# Design review of a minibinder against zinc resistance-associated protein

The target is zinc resistance-associated protein from Hyphomicrobiales, or possibly one domain of it.

Target sequence: MRKLLLASATIAGLAASTFAGASFAVSAPNAGLPSAAEIQRIQERQSVLLDAHLAGMKAGLKLNDEQAKTWPAFESAIRDAAKSRSDRWTQARERMAQPGERPSPIERMTIMADHIEKSASELRKVIDASKPLYASLDDAQKRDFGPLMREFKPTHRR

Starting binder sequence: GREAYLRFRRELRRELREAERRGSIDPDAAFDAYYRFRDFRKNNPLTPEQDARLADLVRRIILNLS

The two are predicted to dock like this:
Amino acid sequence: MRKLLLASATIAGLAASTFAGASFAVSAPNAGLPSAAEIQRIQERQSVLLDAHLAGMKAGLKLNDEQAKTWPAFESAIRDAAKSRSDRWTQARERMAQPGERPSPIERMTIMADHIEKSASELRKVIDASKPLYASLDDAQKRDFGPLMREFKPTHRR
Amino acid sequence: GREAYLRFRRELRRELREAERRGSIDPDAAFDAYYRFRDFRKNNPLTPEQDARLADLVRRIILNLS
Repeated sequence: MRKLLLASATIAGLAASTFAGASFAVSAPNAGLPSAAEIQRIQERQSVLLDAHLAGMKAGLKLNDEQAKTWPAFESAIRDAAKSRSDRWTQARERMAQPGERPSPIERMTIMADHIEKSASELRKVIDASKPLYASLDDAQKRDFGPLMREFKPTHRR
Repeated sequence: GREAYLRFRRELRRELREAERRGSIDPDAAFDAYYRFRDFRKNNPLTPEQDARLADLVRRIILNLS
């Protein structure tokens, strides 16, 4: 990011002077909430990073032809889990975008319970798909499996 | 007033740092940040600059939790 330079004066100043009435129309789309387009861009970037992660993990494991037969199911399970989480986030964003009263405490608890349940189910599917792959690995590959899984997560810290 | 704005901004900045550190998906935390800001705006007059500053912090918190 360039350091607070003059492009900001051009954008902010002109926007303020040319959109005084329109600023209320813009603020009506829920100030503080990421736009649907912004969320979509983040999800697309996460998909690119997931592609890189899976490719890097596969390359790093150095699977032989027989081991490689177990990879598509493993990859598919991870991609399905990522898609499901992305869809739930889109639904949450749409709920926040609705005008009117905030969700009740019961509705919020329900949304969190659904998130937890789905996350656990997705993890179990990833575990099930991981078992044939992991069982096919030799000792050196098994030692690398965990670190390779973790290295490319969206957050590097747990 | 100005003191309430500064206190709330400080809270949101703390929450943003925590969201950046953890990075985990947390829909409830995202709901909490968004609706607390909506309530704050409703109960506290803000200059356009103050409103935009808080809105940006909330947006960034939500994006880090997504």

Nothing was tested at the bench, so all structures and effects on binding are computed predictions.

1. With Y34W, the binder was predicted to bind about as tightly as before, and the starting sequence remained the working design. Y34, in the binder's second helix, had rested against target G32, L33 and M96. Tryptophan kept these, reached target N30 and A31, and hydrogen-bonded to the M96 backbone. The binder also moved and its F37 lost target A31, which may have offset the gains.

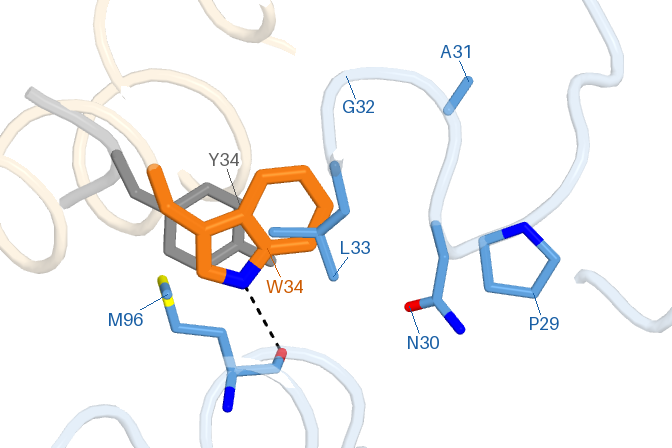
Y34W beside target N30, A31, G32, L33 and M96, with the old side chain gray, the new one orange and target residues blue. Here and below, any dashes link polar atoms that lie close in one sampled model; the text follows the consensus of the predictions, so the two can differ.

2. I62V left predicted binding essentially unchanged and was not kept. I62, in the third helix, had touched target P34 and W89, while the shorter valine reached only P34. The binder resettled and its Y34 gained a hydrogen bond to the target M96 backbone, possibly making up for the loss.

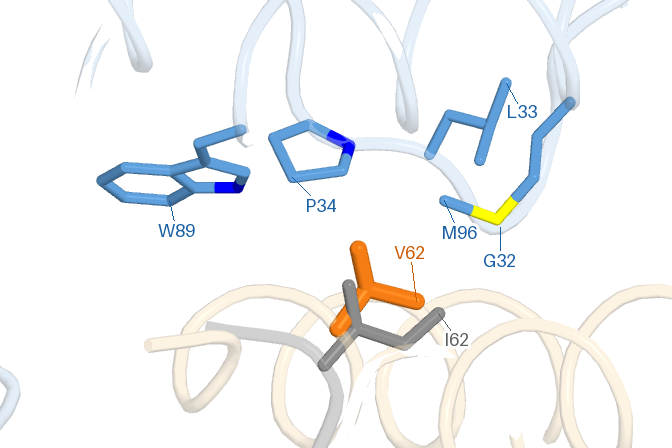
I62V with target L33, P34, W89 and M96.

3. The G23Y+Y35E candidate was predicted to bind more weakly and was dropped. Binder loop position 23 went from grazing target T155 to making no lasting contact. Y35, in the second helix, had lain against target M96, R102 and P103, with its backbone hydrogen-bonded to R102. Glutamate lost P103 and that bond, and formed a salt bridge with target R108, while binder D28 lost its own bridge to R108. Removing the ring was a plausible cause, though the substitutions were not separated.

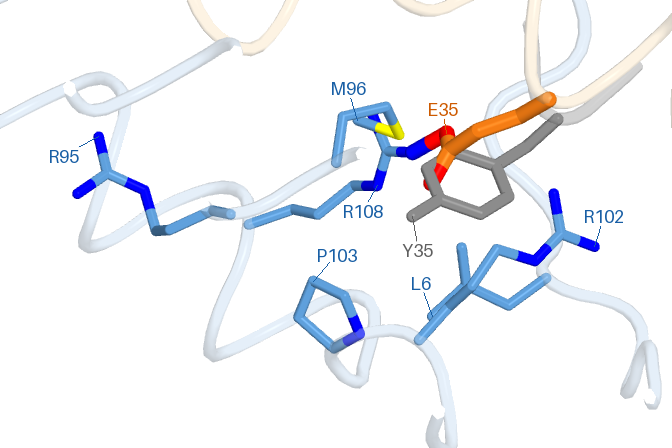
Y35E with target M96, R102, P103 and R108.

4. Weaker binding was predicted for L65D, which was discarded. The backbone of L65, in the binder's C-terminal tail, had hydrogen-bonded to target W89, but aspartate held no persistent contact. As the binder shifted, its F31 left target P103 and its D32 lost a salt bridge to target R108. A short, charged side chain probably suited the surroundings of the tryptophan poorly.

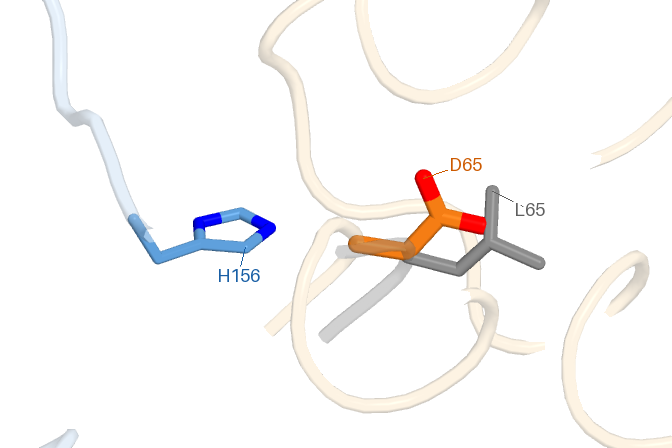
L65D with target H156.

5. Y35F made no appreciable difference to predicted binding, so the working design stood. Phenylalanine covered target M96, R102 and P103 as tyrosine had, although the backbone hydrogen bond to R102 disappeared. This suggested that the ring mattered more than the hydroxyl.

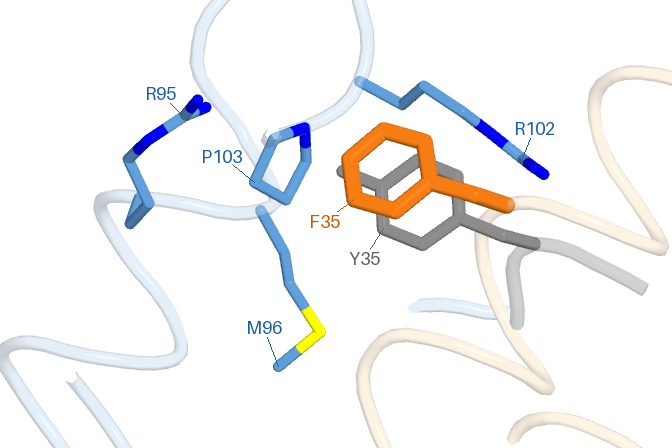
Y35F with target R95, M96, R102 and P103.

6. A55N was predicted to weaken binding and was set aside. A55, in the third helix, had sat against target A31. Asparagine kept that contact and added a hydrogen bond to the target G32 backbone, but the binder was displaced. Its D28 exchanged target R108 for R95, and its F31 lost target R95 and P103. The larger side chain may have crowded the target loop at a cost the new bond could not repay.

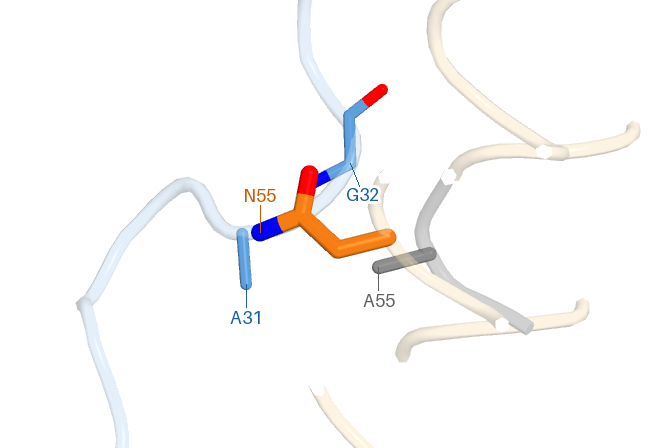
A55N beside target A31 and G32.

7. For P27A+L63I, predicted binding was about level with the working design, and neither substitution was adopted. P27, at the start of the second helix, had leaned on target H115, which alanine only brushed. In the third helix, isoleucine at 63 kept leucine's contact with target P34 and traded E38 for I42. Either both changes were tolerated or their effects cancelled.

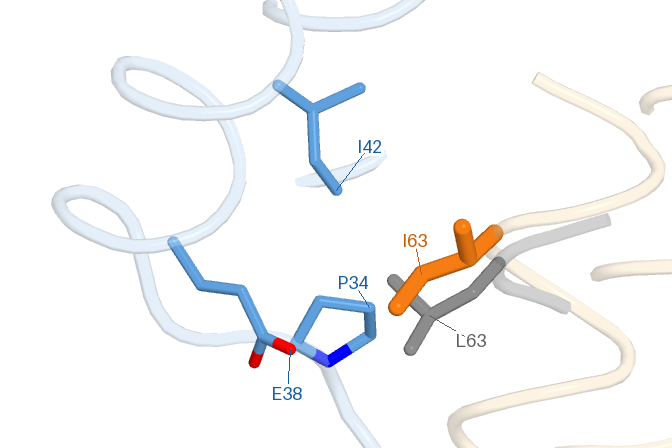
L63I with target P34, E38 and I42.

8. A55T+L65M gave a candidate expected to bind more weakly, and it was not kept. Threonine touched target A31 as alanine had, but the binder moved, and position 65 lost its backbone hydrogen bond to target W89 without finding another partner. Branching at 55 may have disturbed a close fit, although this pair alone could not show which substitution was responsible.

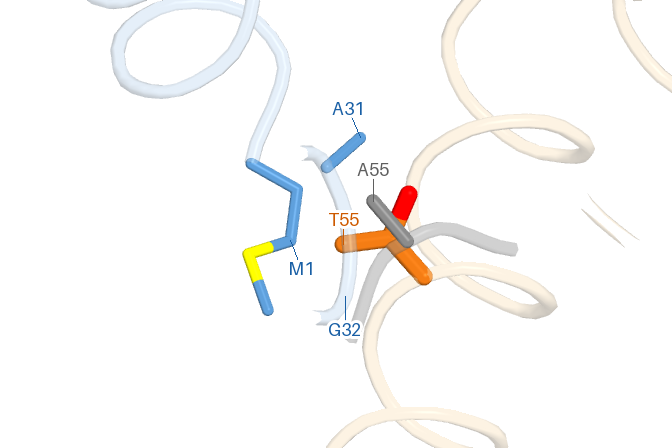
A55T beside target A31 and G32.

9. The D26E+A55M candidate was also predicted to bind more weakly and was dropped. In the loop before the second helix, glutamate made fuller contact with target M112 than aspartate had. Methionine at 55 stayed against target A31, while binder Y34 lost target G32 and binder L63 gained target W89. These contacts did not clearly explain the result, but it was consistent with limited room at 55.

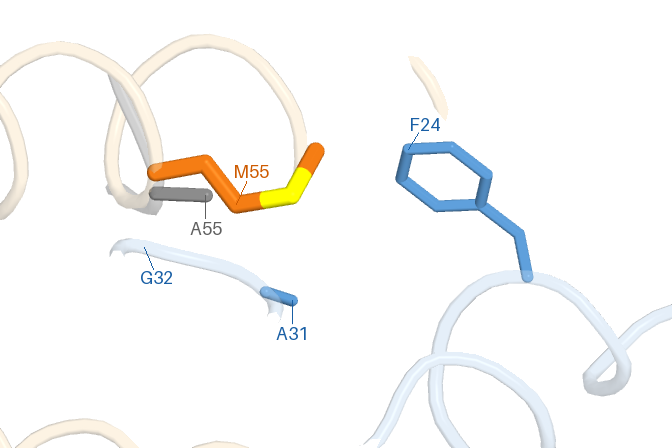
A55M with target F24, A31 and G32.

10. Y35G reduced predicted binding and was discarded. Where tyrosine had covered target M96, R102 and P103, glycine only skimmed R102. The binder repositioned, and its R38 lost a hydrogen bond to the target G100 backbone. Set beside Y35F, this pointed to a need for the ring's broad surface, though glycine may also have loosened the helix.

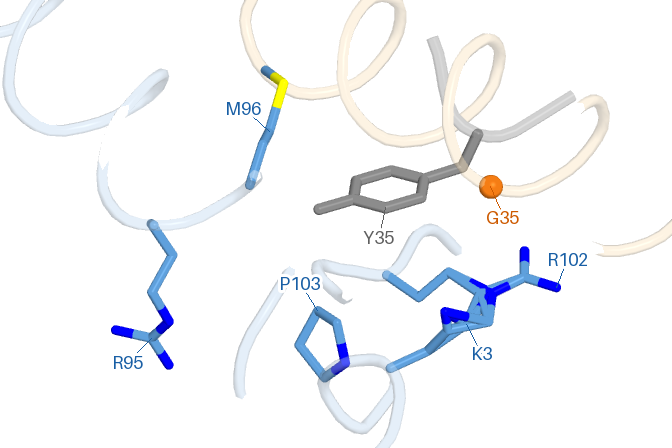
Y35G with target R95, M96, R102 and P103.

11. With R59F+L65H, the binder was predicted to bind more weakly, and the working design stayed as it was. R59, in the third helix, had lain along target G32, P34 and E38. Phenylalanine preserved those contacts and the backbone-to-backbone hydrogen bond with G32, but could not replace arginine's salt bridge to E38. Histidine at 65 lost the backbone bond to target W89. Either loss could have contributed.

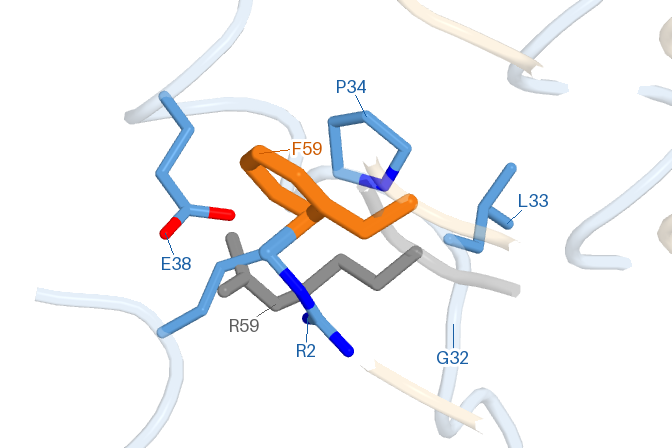
R59F with target G32, L33, P34 and E38.

12. L65M on its own was predicted to bind more tightly and became the working design. Methionine retained the backbone hydrogen bond to target W89 and added side-chain contacts with W89, A92 and M96. Its flexible, unbranched chain probably reached a hydrophobic patch that leucine had missed. Binder Y34 also exchanged its contact with target G32 for a hydrogen bond to the M96 backbone. This result implicated A55T in the decline of candidate 8.

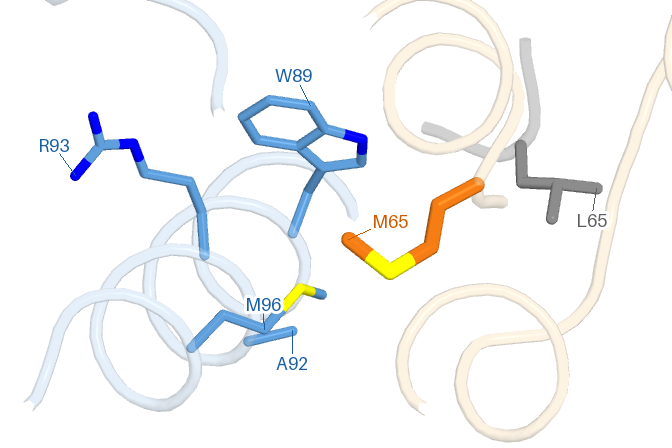
L65M with target W89, A92, R93 and M96.

13. Predicted binding weakened with E18R, which was not adopted. Neither glutamate nor arginine at this first-helix position kept in contact with the target. Binder M65 nevertheless lost target A92 and M96, while binder Y34 and S66 gained contacts. The charge reversal may have acted through the binder's own structure, but no direct contact explained it.

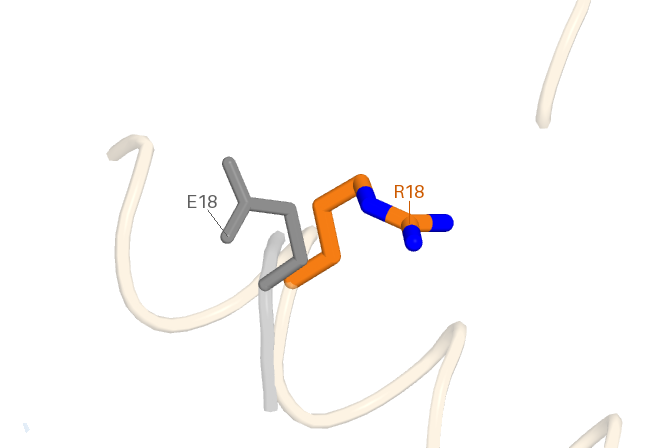
E18R, with no target residue close enough to be drawn.

14. A30I+Y35Q was predicted to bind much more weakly and was dropped. In the second helix, isoleucine at 30 met target W89, whereas alanine had only grazed M96. Glutamine at 35 still touched target M96 and R102, but lost P103 and the hydrogen bonds to R95 and R102. The binder shifted, and its D28 released target R108. Loss of the ring fitted the earlier results at 35, although added bulk at 30 may have shared the blame.

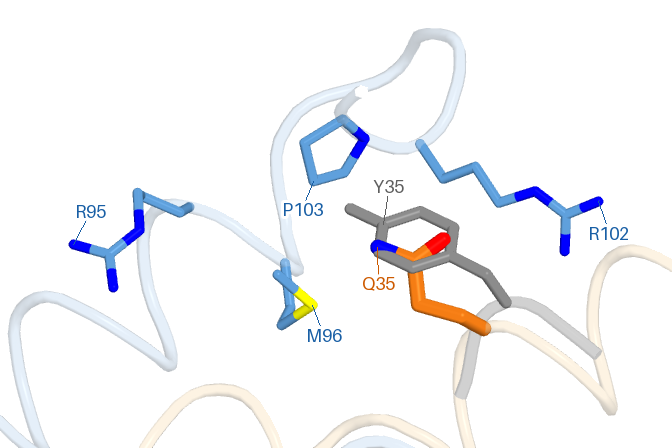
Y35Q with target R95, M96, R102 and P103.

15. A large fall in predicted binding followed P48V+I62A, and neither was kept. At the start of the third helix, valine at 48 added target S23 to proline's contact with F24. I62 now spanned target P34, W89 and M96, of which alanine retained only P34. Binder F31 lost target P103, and binder D32 lost its salt bridge to target R108. Since valine had been tolerated at 62, alanine may have been too small, but replacing the proline could also have altered the helix.

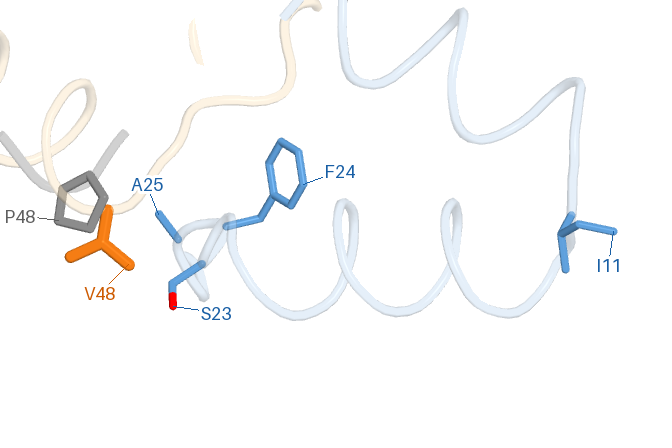
P48V with target S23, F24 and A25.

16. The N64R+S66D candidate was predicted to bind more tightly and became the working design, with M65 retained. Asparagine at the end of the third helix had made no lasting contact, and arginine came only lightly against target H156 and R158. At the binder's C-terminus, aspartate settled against target H115, which serine had merely brushed. A carboxylate may suit that histidine, but no salt bridge was seen and neither substitution was tried alone.

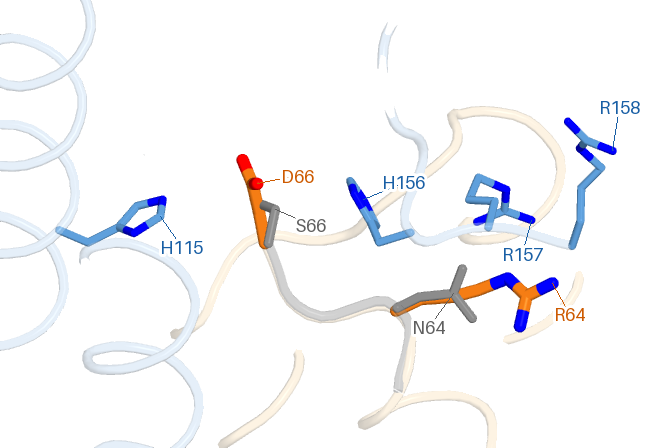
N64R+S66D with target H115, H156, R157 and R158.

17. Y34P was predicted to bind far more weakly and was discarded. Proline still touched target L33 and M96 but lost tyrosine's hydrogen bond to the M96 backbone. The binder rearranged, its D26 and P27 leaving target M112 and H115 respectively, and its Y35 losing the backbone bond to target R102. Because proline lacks an amide hydrogen, it probably distorted the second helix as well as removing an aromatic surface.

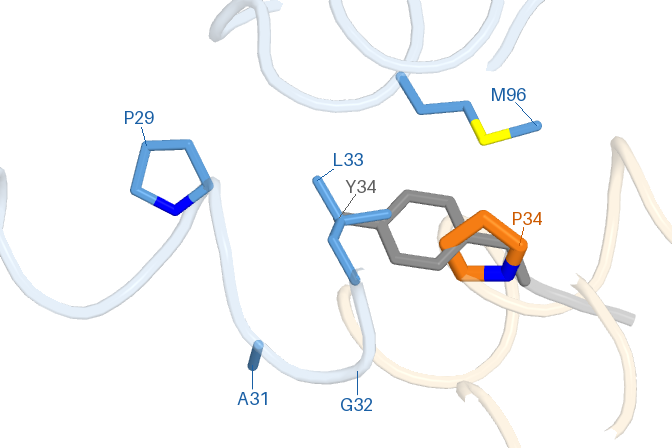
Y34P with target A31, G32, L33 and M96.

18. D28E+R64Y left predicted binding much the same and was not carried forward. Glutamate at 28, in the second helix, preserved the salt bridge to target R108 and also lay against that residue, while binder P27 lost target M112. Tyrosine at 64 gave up arginine's faint contacts with target H156 and R158. This suggested that either acid could serve at 28 and that R64 was not essential.

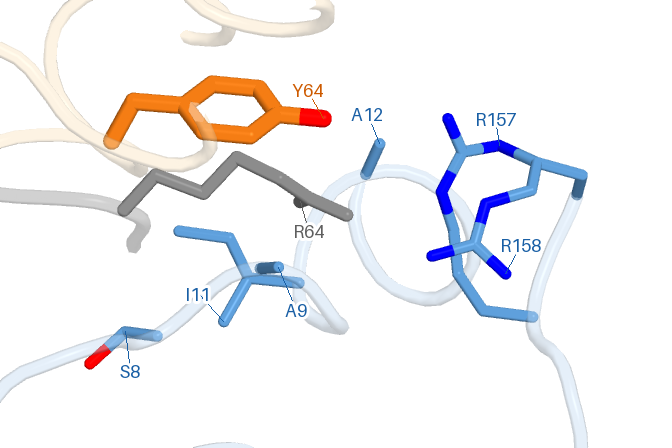
R64Y with target A12, R157 and R158.

The best design overall was candidate 16, carrying N64R+L65M+S66D. It was predicted to bind far more tightly than the starting design, and its interface was modelled with confidence.

Final binder sequence: GREAYLRFRRELRRELREAERRGSIDPDAAFDAYYRFRDFRKNNPLTPEQDARLADLVRRIILRMD

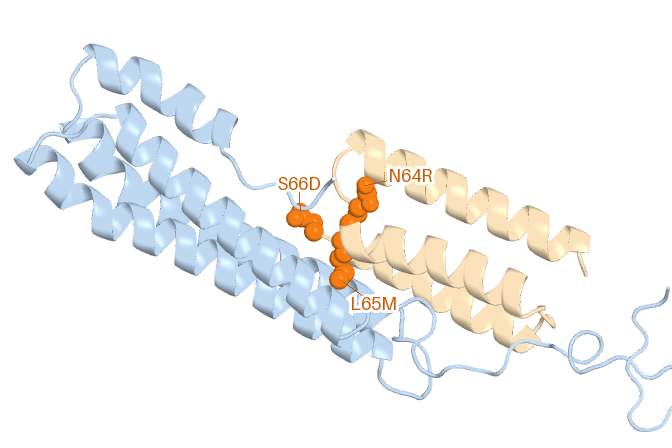
The whole final complex, with the target pale blue, the binder pale orange and side chains that differ from the start as orange spheres.

For this target, the predictions favor a hydrophobic core centered on target M96 and bordered by charge pairs. In the binder's second helix, F31 lay against target A92, R95, M96, P103 and I111, although it was never varied. Aromatic rings were favored at binder 34, near target L33 and M96, and at binder 35, over target R102 and P103. Around these, binder D28 and D32 paired with target R108, binder D39 with target R102, and binder R59 with target E38. Of those charges, only 28 was tried with a like-charged replacement, which was tolerated.

In the third helix and tail, the predictions favor a small alanine at binder 55 against target A31, and branched hydrophobic side chains at 62 and 63 against target P34. Methionine at 65, reaching target W89, A92 and M96, gave the only predicted gain traced to a single substitution. Binder R64 and D66 were favored as a pair, with D66 making the firmer contact, at target H115.

The predictions argue against proline at binder 34, losing the ring at 35, enlarging 55, aspartate at 65 and arginine at 18. Alanine at 62, histidine at 65 and removing the charge at 59 also warrant caution, though each was tried only alongside another substitution.